Antibody Fv design against H-NS/stpA-binding protein 2

The starting design is an antibody Fv that sits across a largely helical face of H-NS/stpA-binding protein 2 from Shimwellia. Every structure and outcome here reflects a computational prediction of the interface, not a laboratory measurement.

Target sequence: MLMTVLDYILKFRKINNLESLEKLFDHLNYSLTDSAEIINMYRAADHRRAELVSGGKLFDPGQVPKTIWRFVQ

Starting design: VH: QVQLVQSGAEVKKPGSSVKVSCKASGGSFSRSYFSWVRQAPGQGLEWMGGIFPIYGRANYAQKFQGRVTITADESTSTAYMELSSLRSEDTAVYYCARARAPGLGGIGLESSGFDIWGQGTTVTVSS VL: QSALTQPASVSASPGQSITISCTGTSSNIGAFDYVSWYQQHPGKAPKLLIFDDDDRASGVSHRFSGSKSGNTASLTISGLQAEDEADYYCSSYDQYKAFVFGTGTKVTVL

Predicted complex (target, then binder):
Amino acid sequence: MLMTVLDYILKFRKINNLESLEKLFDHLNYSLTDSAEIINMYRAADHRRAELVSGGKLFDPGQVPKTIWRFVQ
Amino acid sequence: QVQLVQSGAEVKKPGSSVKVSCKASGGSFSRSYFSWVRQAPGQGLEWMGGIFPIYGRANYAQKFQGRVTITADESTSTAYMELSSLRSEDTAVYYCARARAPGLGGIGLESSGFDIWGQGTTVTVSS
Amino acid sequence: QSALTQPASVSASPGQSITISCTGTSSNIGAFDYVSWYQQHPGKAPKLLIFDDDDRASGVSHRFSGSKSGNTASLTISGLQAEDEADYYCSSYDQYKAFVFGTGTKVTVL
């Protein structure tokens, strides 16, 4: 079964700092083979980056405030 | 003032390859998602694949896996799509399009829509 | 793989309202709030009208509105005008196929 965007958000939520998140992201970007699953993972990583730059505040999918994105690198 | 400017029309023979360029101006090239969408004469829009230049990894629709290669050159802010083993049914207009970004620093995948489109590149495959 | 289903054509007189349906599945329209709608005049690139199901793109007339219920999204054009005669496409993210487009709807202004 391909992992969904939500599955990846939950996976990334086990990580509480950007450095560790980017290490897992780089591993997945190298190792995943299904194109839709890769994009699912990218969406989830972007979501988790937004959470981490917001002091770890959790957002439901699609509910990241637009102003937060200026802090995501 | 974000623009996507594509290379010119191409006439190709079956079995050959075509490589279409898409030069971006304005915005952050490396942190934008660029898609390739084609449209055969009288037909609908069909997503082929895309790339985040910063991640260096292209994504492909299953239908085109193995025949399409999508790349990006950050030094020239240009994305490329190459389609090989051309057939007459590959005759179409090929568009590049940028995914809408939700903010200044985000990669733009927590929203929908392709908000900037290139002018299209007509590829005609005939003997 | 499979396209989102749209009616092939819709027509109405100037001033009337039309609604274009876009039917998908629980893996795309039903899973996300990522429906977008595009207008395409002959010989032109598509133009984004609606994103995130119901948000209007910059510069798009308030006569265009989007909505969604279950696996079906809708684009409504109120106060139909001659320049609205075009092809219209929906699109959605899909958990298994990434981006998918609808089959397209030709709108004719009578």
């Amino acid at each position: 079964m391909l992992m969904t965007v939500l599955d990846y958000i939950l996976k990334f939520r086990k990580i509480n700092n950007l450095e560790s998140l980017e290490k897992l992201f780089d591993h997945l970007n190298y190792s995943l083979t299904d194109s839709a699953e890769i994009i699912n993972m990218y969406r989830a990583a972007d979501h988790r980056r937004a959470e981490l730059v917001s002091g770890g505040k959790l957002f439901d999918p699609g509910q990241v405030p637009k102003t937060i994105w200026r802090f995501v690198q | 003032q974000v623009q996507l400017v594509q290379s010119g029309a191409e006439v190709k023979k079956p079995g050959s390859s075509v490589k279409v360029s898409c030069k971006a101006s304005g915005g952050s090239f490396s942190r934008s998602y660029f898609s390739w969408v084609r449209q055969a004469p009288g037909q609908g829009l069909e997503w082929m694949g895309g790339i985040f230049p910063i991640y260096g990894r292209a994504n492909y629709a299953q239908k085109f896996q193995g025949r399409v290669t999508i790349t990006a050159d950050e030094s020239t802010s240009t994305a490329y799509m190459e389609l090989s083993s051309l057939r007459s049914e590959d005759t179409a207009v090929y568009y590049c399009a940028r995914a809408r970004a939700p903010g200044l620093g985000g990669i733009g995948l927590e929203s929908s829509g392709f908000d900037i489109w290139g002018q299209g590149t007509t590829v005609t495959v005939s003997s | 793989q499979s396209a989102l289903t749209q009616p092939a054509s819709v027509s109405a007189s100037p001033g009337q309202s039309i609604t274009i349906s876009c039917t998908g599945t629980s893996s795309n329209i039903g899973a996300f709030d990522y429906v977008s709608w595009y207008q395409q005049h002959p010989g032109k690139a598509p133009k984004l009208l609606i994103f995130d199901d119901d948000d209007r793109a910059s510069g798009v007339s308030h006569r265009f509105s989007g909505s969604k219920s279950g696996n079906t999204a809708s684009l409504t054009i109120s106060g139909l005008q001659a320049e609205d005669e075009a092809d219209y496409y929906c699109s959605s993210y899909d958990q298994y196929k990434a981006f998918v487009f609808g089959t397209g709807t030709k709108v004719t202004v009578l």

Binder residues are marked HC (heavy chain) or LC (light chain) and numbered sequentially along each chain, not by an antibody scheme. In CDR-H2, HC Phe52 and HC Tyr55 rest against target Tyr42. CDR-H3 runs past target Arg43, Asp46 and His47 and pairs its backbone with that of target Trp69. LC Tyr93 meets target Ile39, Asn40 and Arg43, while other LC residues cover target Leu2, Thr4 and Val5.

1. For this binder, HC P102W is predicted to be roughly binding-neutral. The CDR-H3 proline lies against target Trp69, whereas the tryptophan only grazes target Asp46. The backbone hydrogen bond from HC Gly105 to target Trp69 goes, as does the contact of HC Trp47 with target Ile39. The large ring appears to find no pocket, and the starting design remains the running best.

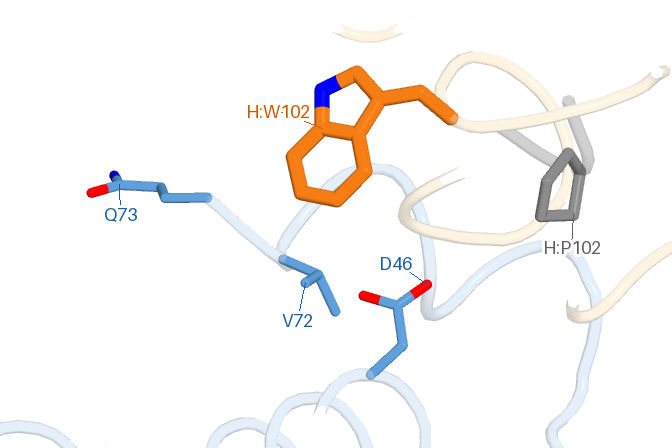
HC P102W near target Asp46, Val72 and Gln73, with the old binder laid onto the new pose, the old side chain gray, the new one orange and target residues blue. Dashes in these pictures mark polar contacts in a single prediction; some don't hold up in repeat predictions, and the text doesn't count them.

2. Predicted consequence of HC G103D: preserved binding. This CDR-H3 glycine brushes target Trp69, and the aspartate finds no lasting partner. HC Gly105 loses its backbone hydrogen bond with target Trp69 while HC Gly106 gains one with target Val72, possibly an even trade. The edit is not kept.

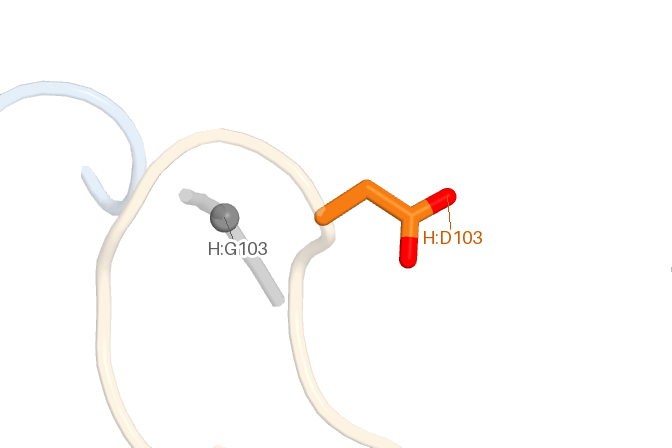
HC G103D, with the old binder laid onto the new pose and no target residue near enough to draw.

3. Carrying HC Y55F, the binder is expected to attach with about equal firmness. Removing the hydroxyl costs a hydrogen bond to target Arg49, but the ring stays against target Phe25 and Tyr42. This suggests that the ring does most of the work at this CDR-H2 position. The running best retains tyrosine.

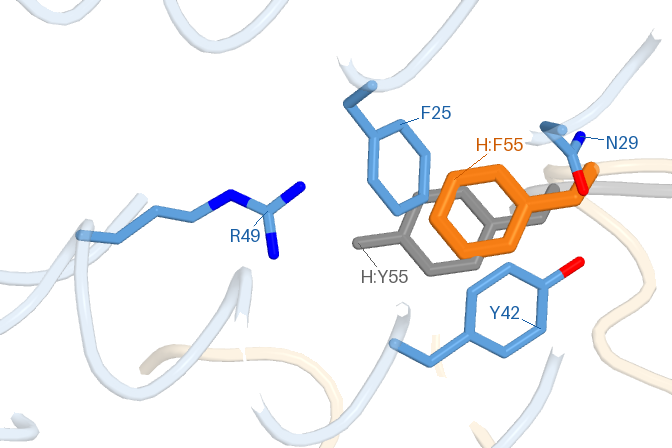
HC Y55F with target Phe25, Asn29, Tyr42 and Arg49.

4. The modelled effect of LC F32Q on binding is about neutral. The CDR-L1 phenylalanine covers target Val5, while glutamine only skims target Pro61, and the pose shifts. LC Asp33 gains a salt bridge with target Arg43, and HC Ile107 reaches target Trp69. These may offset the contacts that HC Trp47, Gly105 and Leu109 lose with target Ile39, Trp69 and Tyr42, respectively. The variant is set aside.

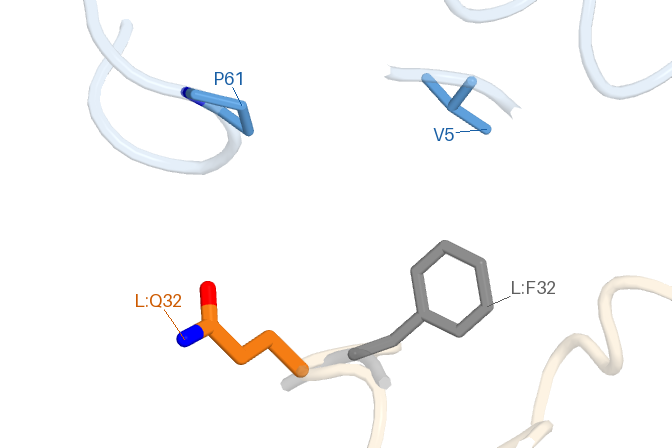
LC F32Q with target Val5 and Pro61.

5. HC I107V is predicted to leave complex formation essentially unaffected. The shorter CDR-H3 side chain still leans on target Asp46, although the backbone hydrogen bond to that residue disappears. A smaller aliphatic group seems tolerated without adding anything, and the running best is unchanged.

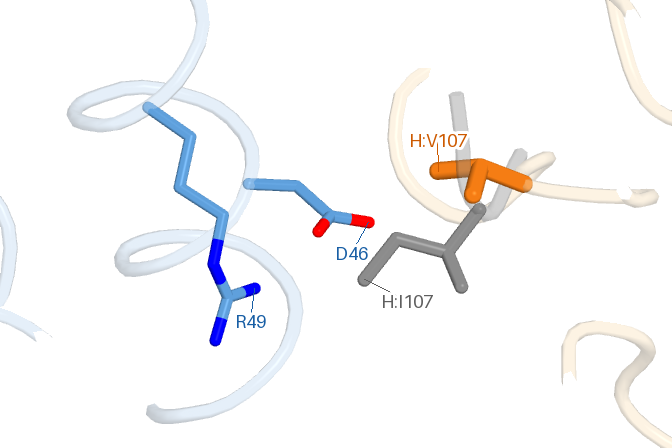
HC I107V with target Asp46 and Arg49.

6. For this binder, HC I107F is predicted to help binding. Phenylalanine keeps both the packing and the backbone hydrogen bond that isoleucine makes with target Asp46, and the backbone of HC Ser111 gains a hydrogen bond to target Arg43. Since the ring has no new partner of its own, it may act by settling the surrounding loop. This variant becomes the running best.

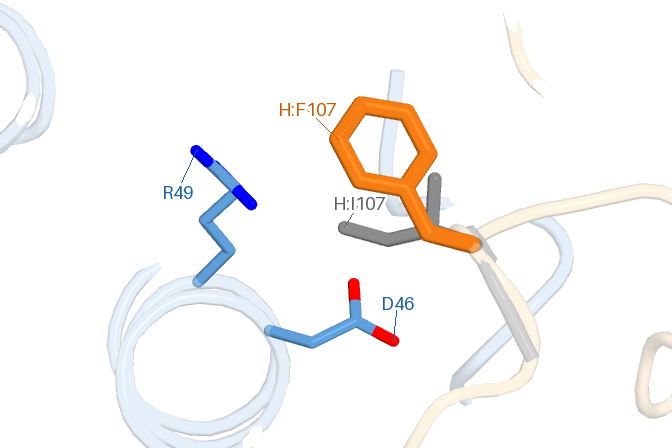
HC I107F with target Asp46 and Arg49.

7. Computed consequence of LC Q95Y: greatly weakened binding. In the running best, this CDR-L3 glutamine lies against target Thr4 and hydrogen-bonds through its backbone to target Asn40. With tyrosine, the binder cannot be placed reliably. A rigid ring may not fit where the flexible glutamine does, but there are no trustworthy contacts to confirm this. Glutamine stays.

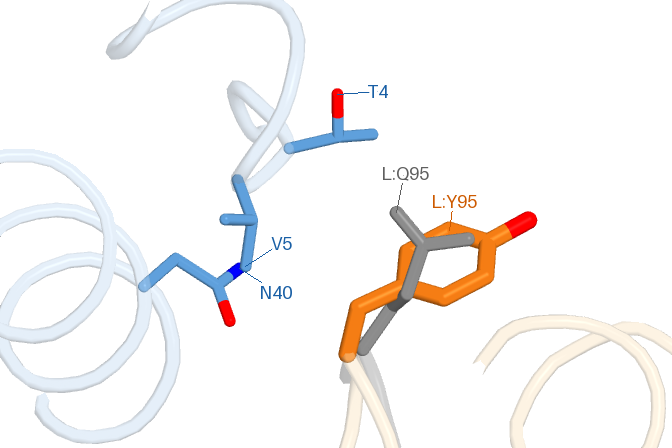
LC Q95Y with target Thr4, Val5 and Asn40.

8. Carrying HC F107Y, the binder is expected to attach less firmly. Tyrosine preserves the interactions with target Asp46, touches target Arg49 and adds a hydrogen bond to the backbone of target Gln73. The contacts therefore do not explain the decline, though stripping water from the hydroxyl could cost more than the bond returns. Phenylalanine is carried forward.

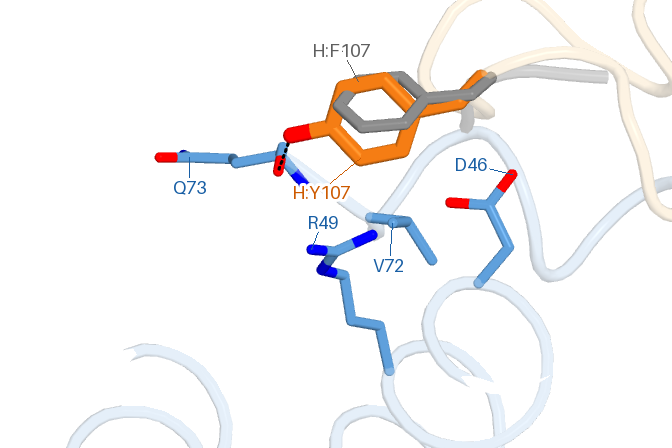
HC F107Y with target Asp46, Arg49, Val72 and Gln73.

9. The predicted effect of LC D52E on binding is strongly detrimental. The CDR-L2 aspartate makes only glancing contact with target Lys66, yet glutamate leaves no dependable binding pose. So light a contact does not account for so large a loss. With the charge unchanged, side-chain length is a plausible cause. The edit is dropped.

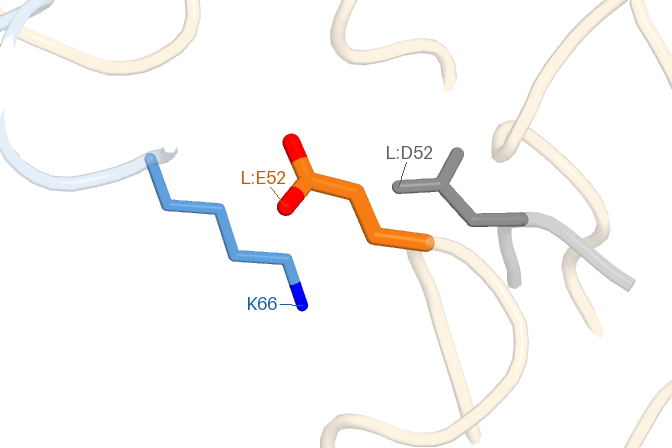
LC D52E with target Lys66.

10. HC F52I is computed to disfavor complex formation. Isoleucine still meets target Tyr42, but contacts lapse elsewhere: HC Glu110 with target His47, HC Ser111 with target Arg43, and LC Tyr93 with the backbone of target Ala36. The flat CDR-H2 ring may seat the target against the other loops better than a branched side chain does. The running best keeps phenylalanine.

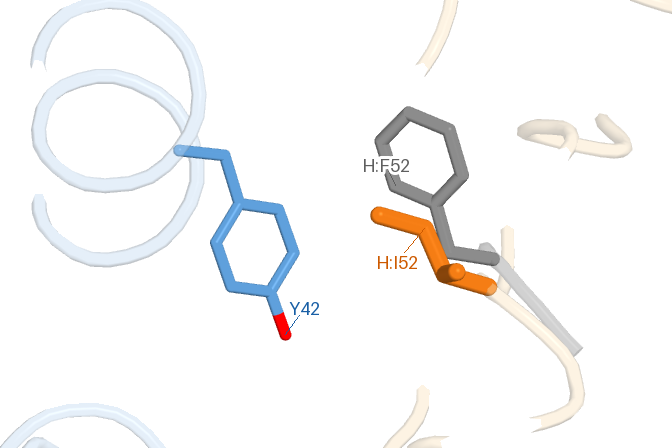
HC F52I with target Tyr42.

11. For this binder, HC R57S is predicted to hinder binding severely. The CDR-H2 arginine lies along target Asn29 and hydrogen-bonds to the backbone of target Asn29 and Leu32. The serine variant has no reliable placement, perhaps because it is too short to reach those backbone groups, and it is discarded.

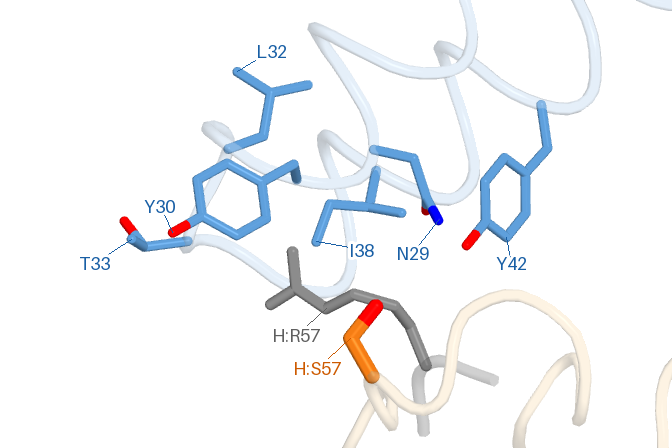
HC R57S with target residues including Asn29, Leu32 and Ile38.

12. Modelled consequence of HC R57E: greatly weakened binding. The pose is again too uncertain to interpret. Glutamate is longer than serine, but its carboxylate cannot donate hydrogen bonds to backbone carbonyls. Together, these variants suggest that the site needs both reach and a donor, and perhaps positive charge. Arginine stays.

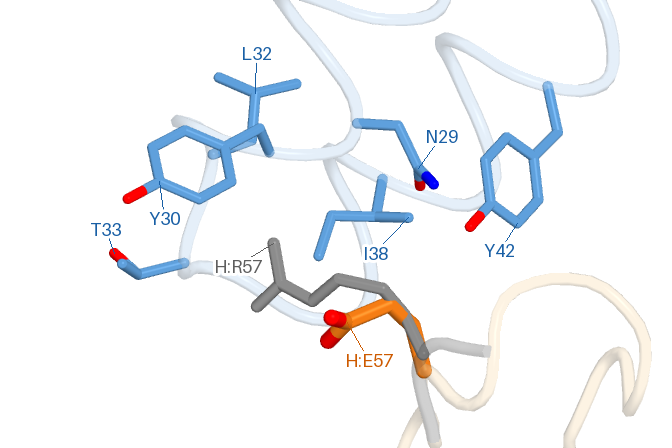
HC R57E with target residues including Asn29, Leu32 and Ile38.

13. Carrying HC N59V, the binder is expected to attach more firmly. The CDR-H2 asparagine touches only target Ile39, whereas valine nestles against target Ser35, Ile38 and Ile39, a mostly nonpolar patch that probably suits it better than an amide. HC Phe52, Arg57 and Phe107 gain contacts with target Ile39, Ile38 and Tyr42, respectively. Although HC Leu109 leaves target Tyr42 and HC Glu110 lets go of target His47, this variant becomes the running best.

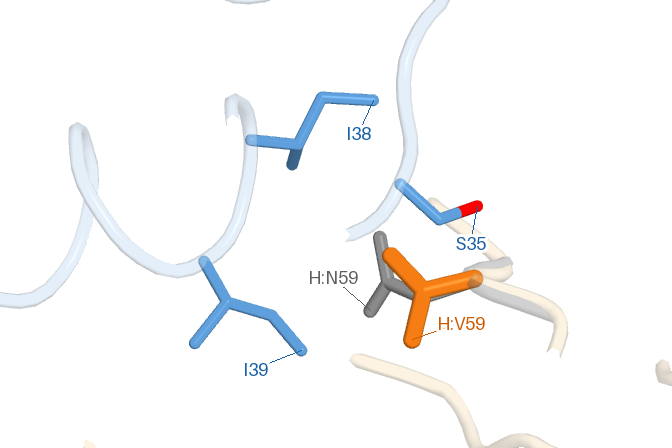
HC N59V with target Ser35, Ile38 and Ile39.

14. The computed effect of HC P102V on binding is detrimental. In the running best, the proline no longer has a consistent target partner. Valine reaches target Trp69 and HC Leu104 meets target Gln73, while HC Arg31 loses its hydrogen bond to the backbone of target Gln73. The contacts give no clear explanation, and the neutral tryptophan variant, made on the starting design, argues against a strict need for proline. The edit is not kept.

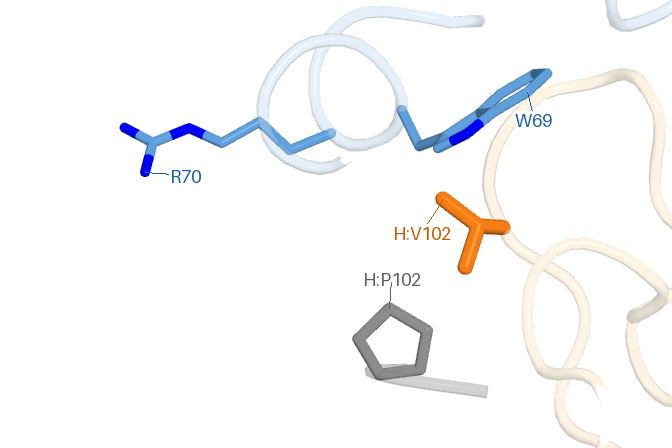
HC P102V near target Trp69 and Arg70, with the old binder laid onto the new pose.

15. LC D33F is predicted to favor complex formation. The CDR-L1 aspartate has no stable contact, while phenylalanine spans target Val5 and Arg43. An aromatic face can suit both a nonpolar side chain and arginine's flat, charged end. LC Tyr34 and Tyr93 gain hydrogen bonds to the backbone of target Gly62 and Ala36, respectively, and HC Leu109 returns to target Tyr42. In exchange, HC Trp47 parts from target Ile39, LC Tyr34 from target Arg43, and LC Ala98 from target Ala36. The edit joins the running best.

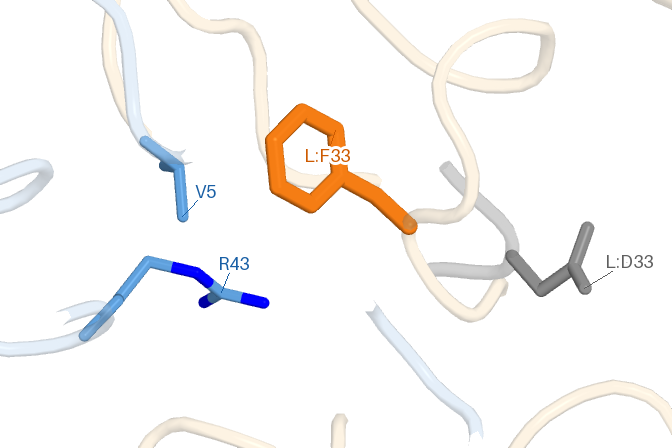
LC D33F with target Val5 and Arg43.

The best design overall carries HC I107F, HC N59V and LC D33F. It is predicted to bind far better than the starting design, and its interface is modelled with confidence.

Final design: VH: QVQLVQSGAEVKKPGSSVKVSCKASGGSFSRSYFSWVRQAPGQGLEWMGGIFPIYGRAVYAQKFQGRVTITADESTSTAYMELSSLRSEDTAVYYCARARAPGLGGFGLESSGFDIWGQGTTVTVSS VL: QSALTQPASVSASPGQSITISCTGTSSNIGAFFYVSWYQQHPGKAPKLLIFDDDDRASGVSHRFSGSKSGNTASLTISGLQAEDEADYYCSSYDQYKAFVFGTGTKVTVL

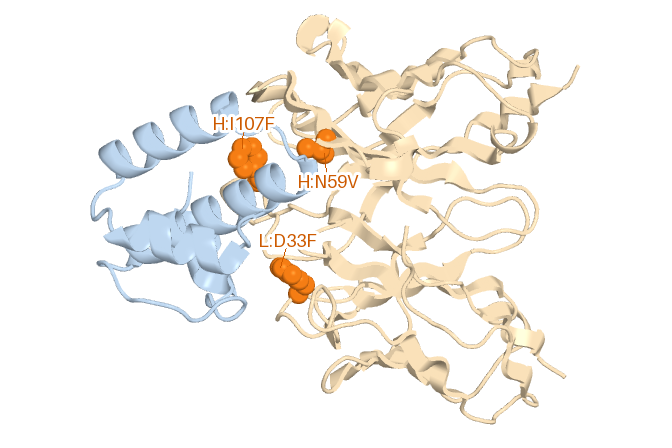
The final complex, with the target pale blue, the binder pale orange and the side chains of HC I107F, HC N59V and LC D33F as orange spheres.

Against this target, the predictions favor nonpolar and aromatic coverage of the helix from target Ser35 to Asp46. That means valine at HC 59 against target Ile38 and Ile39, phenylalanines at HC 52 and HC 107 beside target Tyr42, and a phenylalanine at LC 33 spanning target Val5 and Arg43. HC 55 accepts tyrosine or phenylalanine. HC Leu109 and LC Tyr93 also line this helix, though no variant tests them.

Around that core, the predictions favor specific polar side chains: HC Arg57 at the backbone of target Asn29, LC Gln95 beside target Thr4 and Asn40, and the short LC Asp52, which forms a salt bridge with target Lys66 in the final model. They argue against serine or glutamate at HC 57, tyrosine at LC 95 or HC 107, a longer acid at LC 52, isoleucine at HC 52 and valine at HC 102. Neither a conservative substitution nor an added contact is a dependable guide to predicted binding.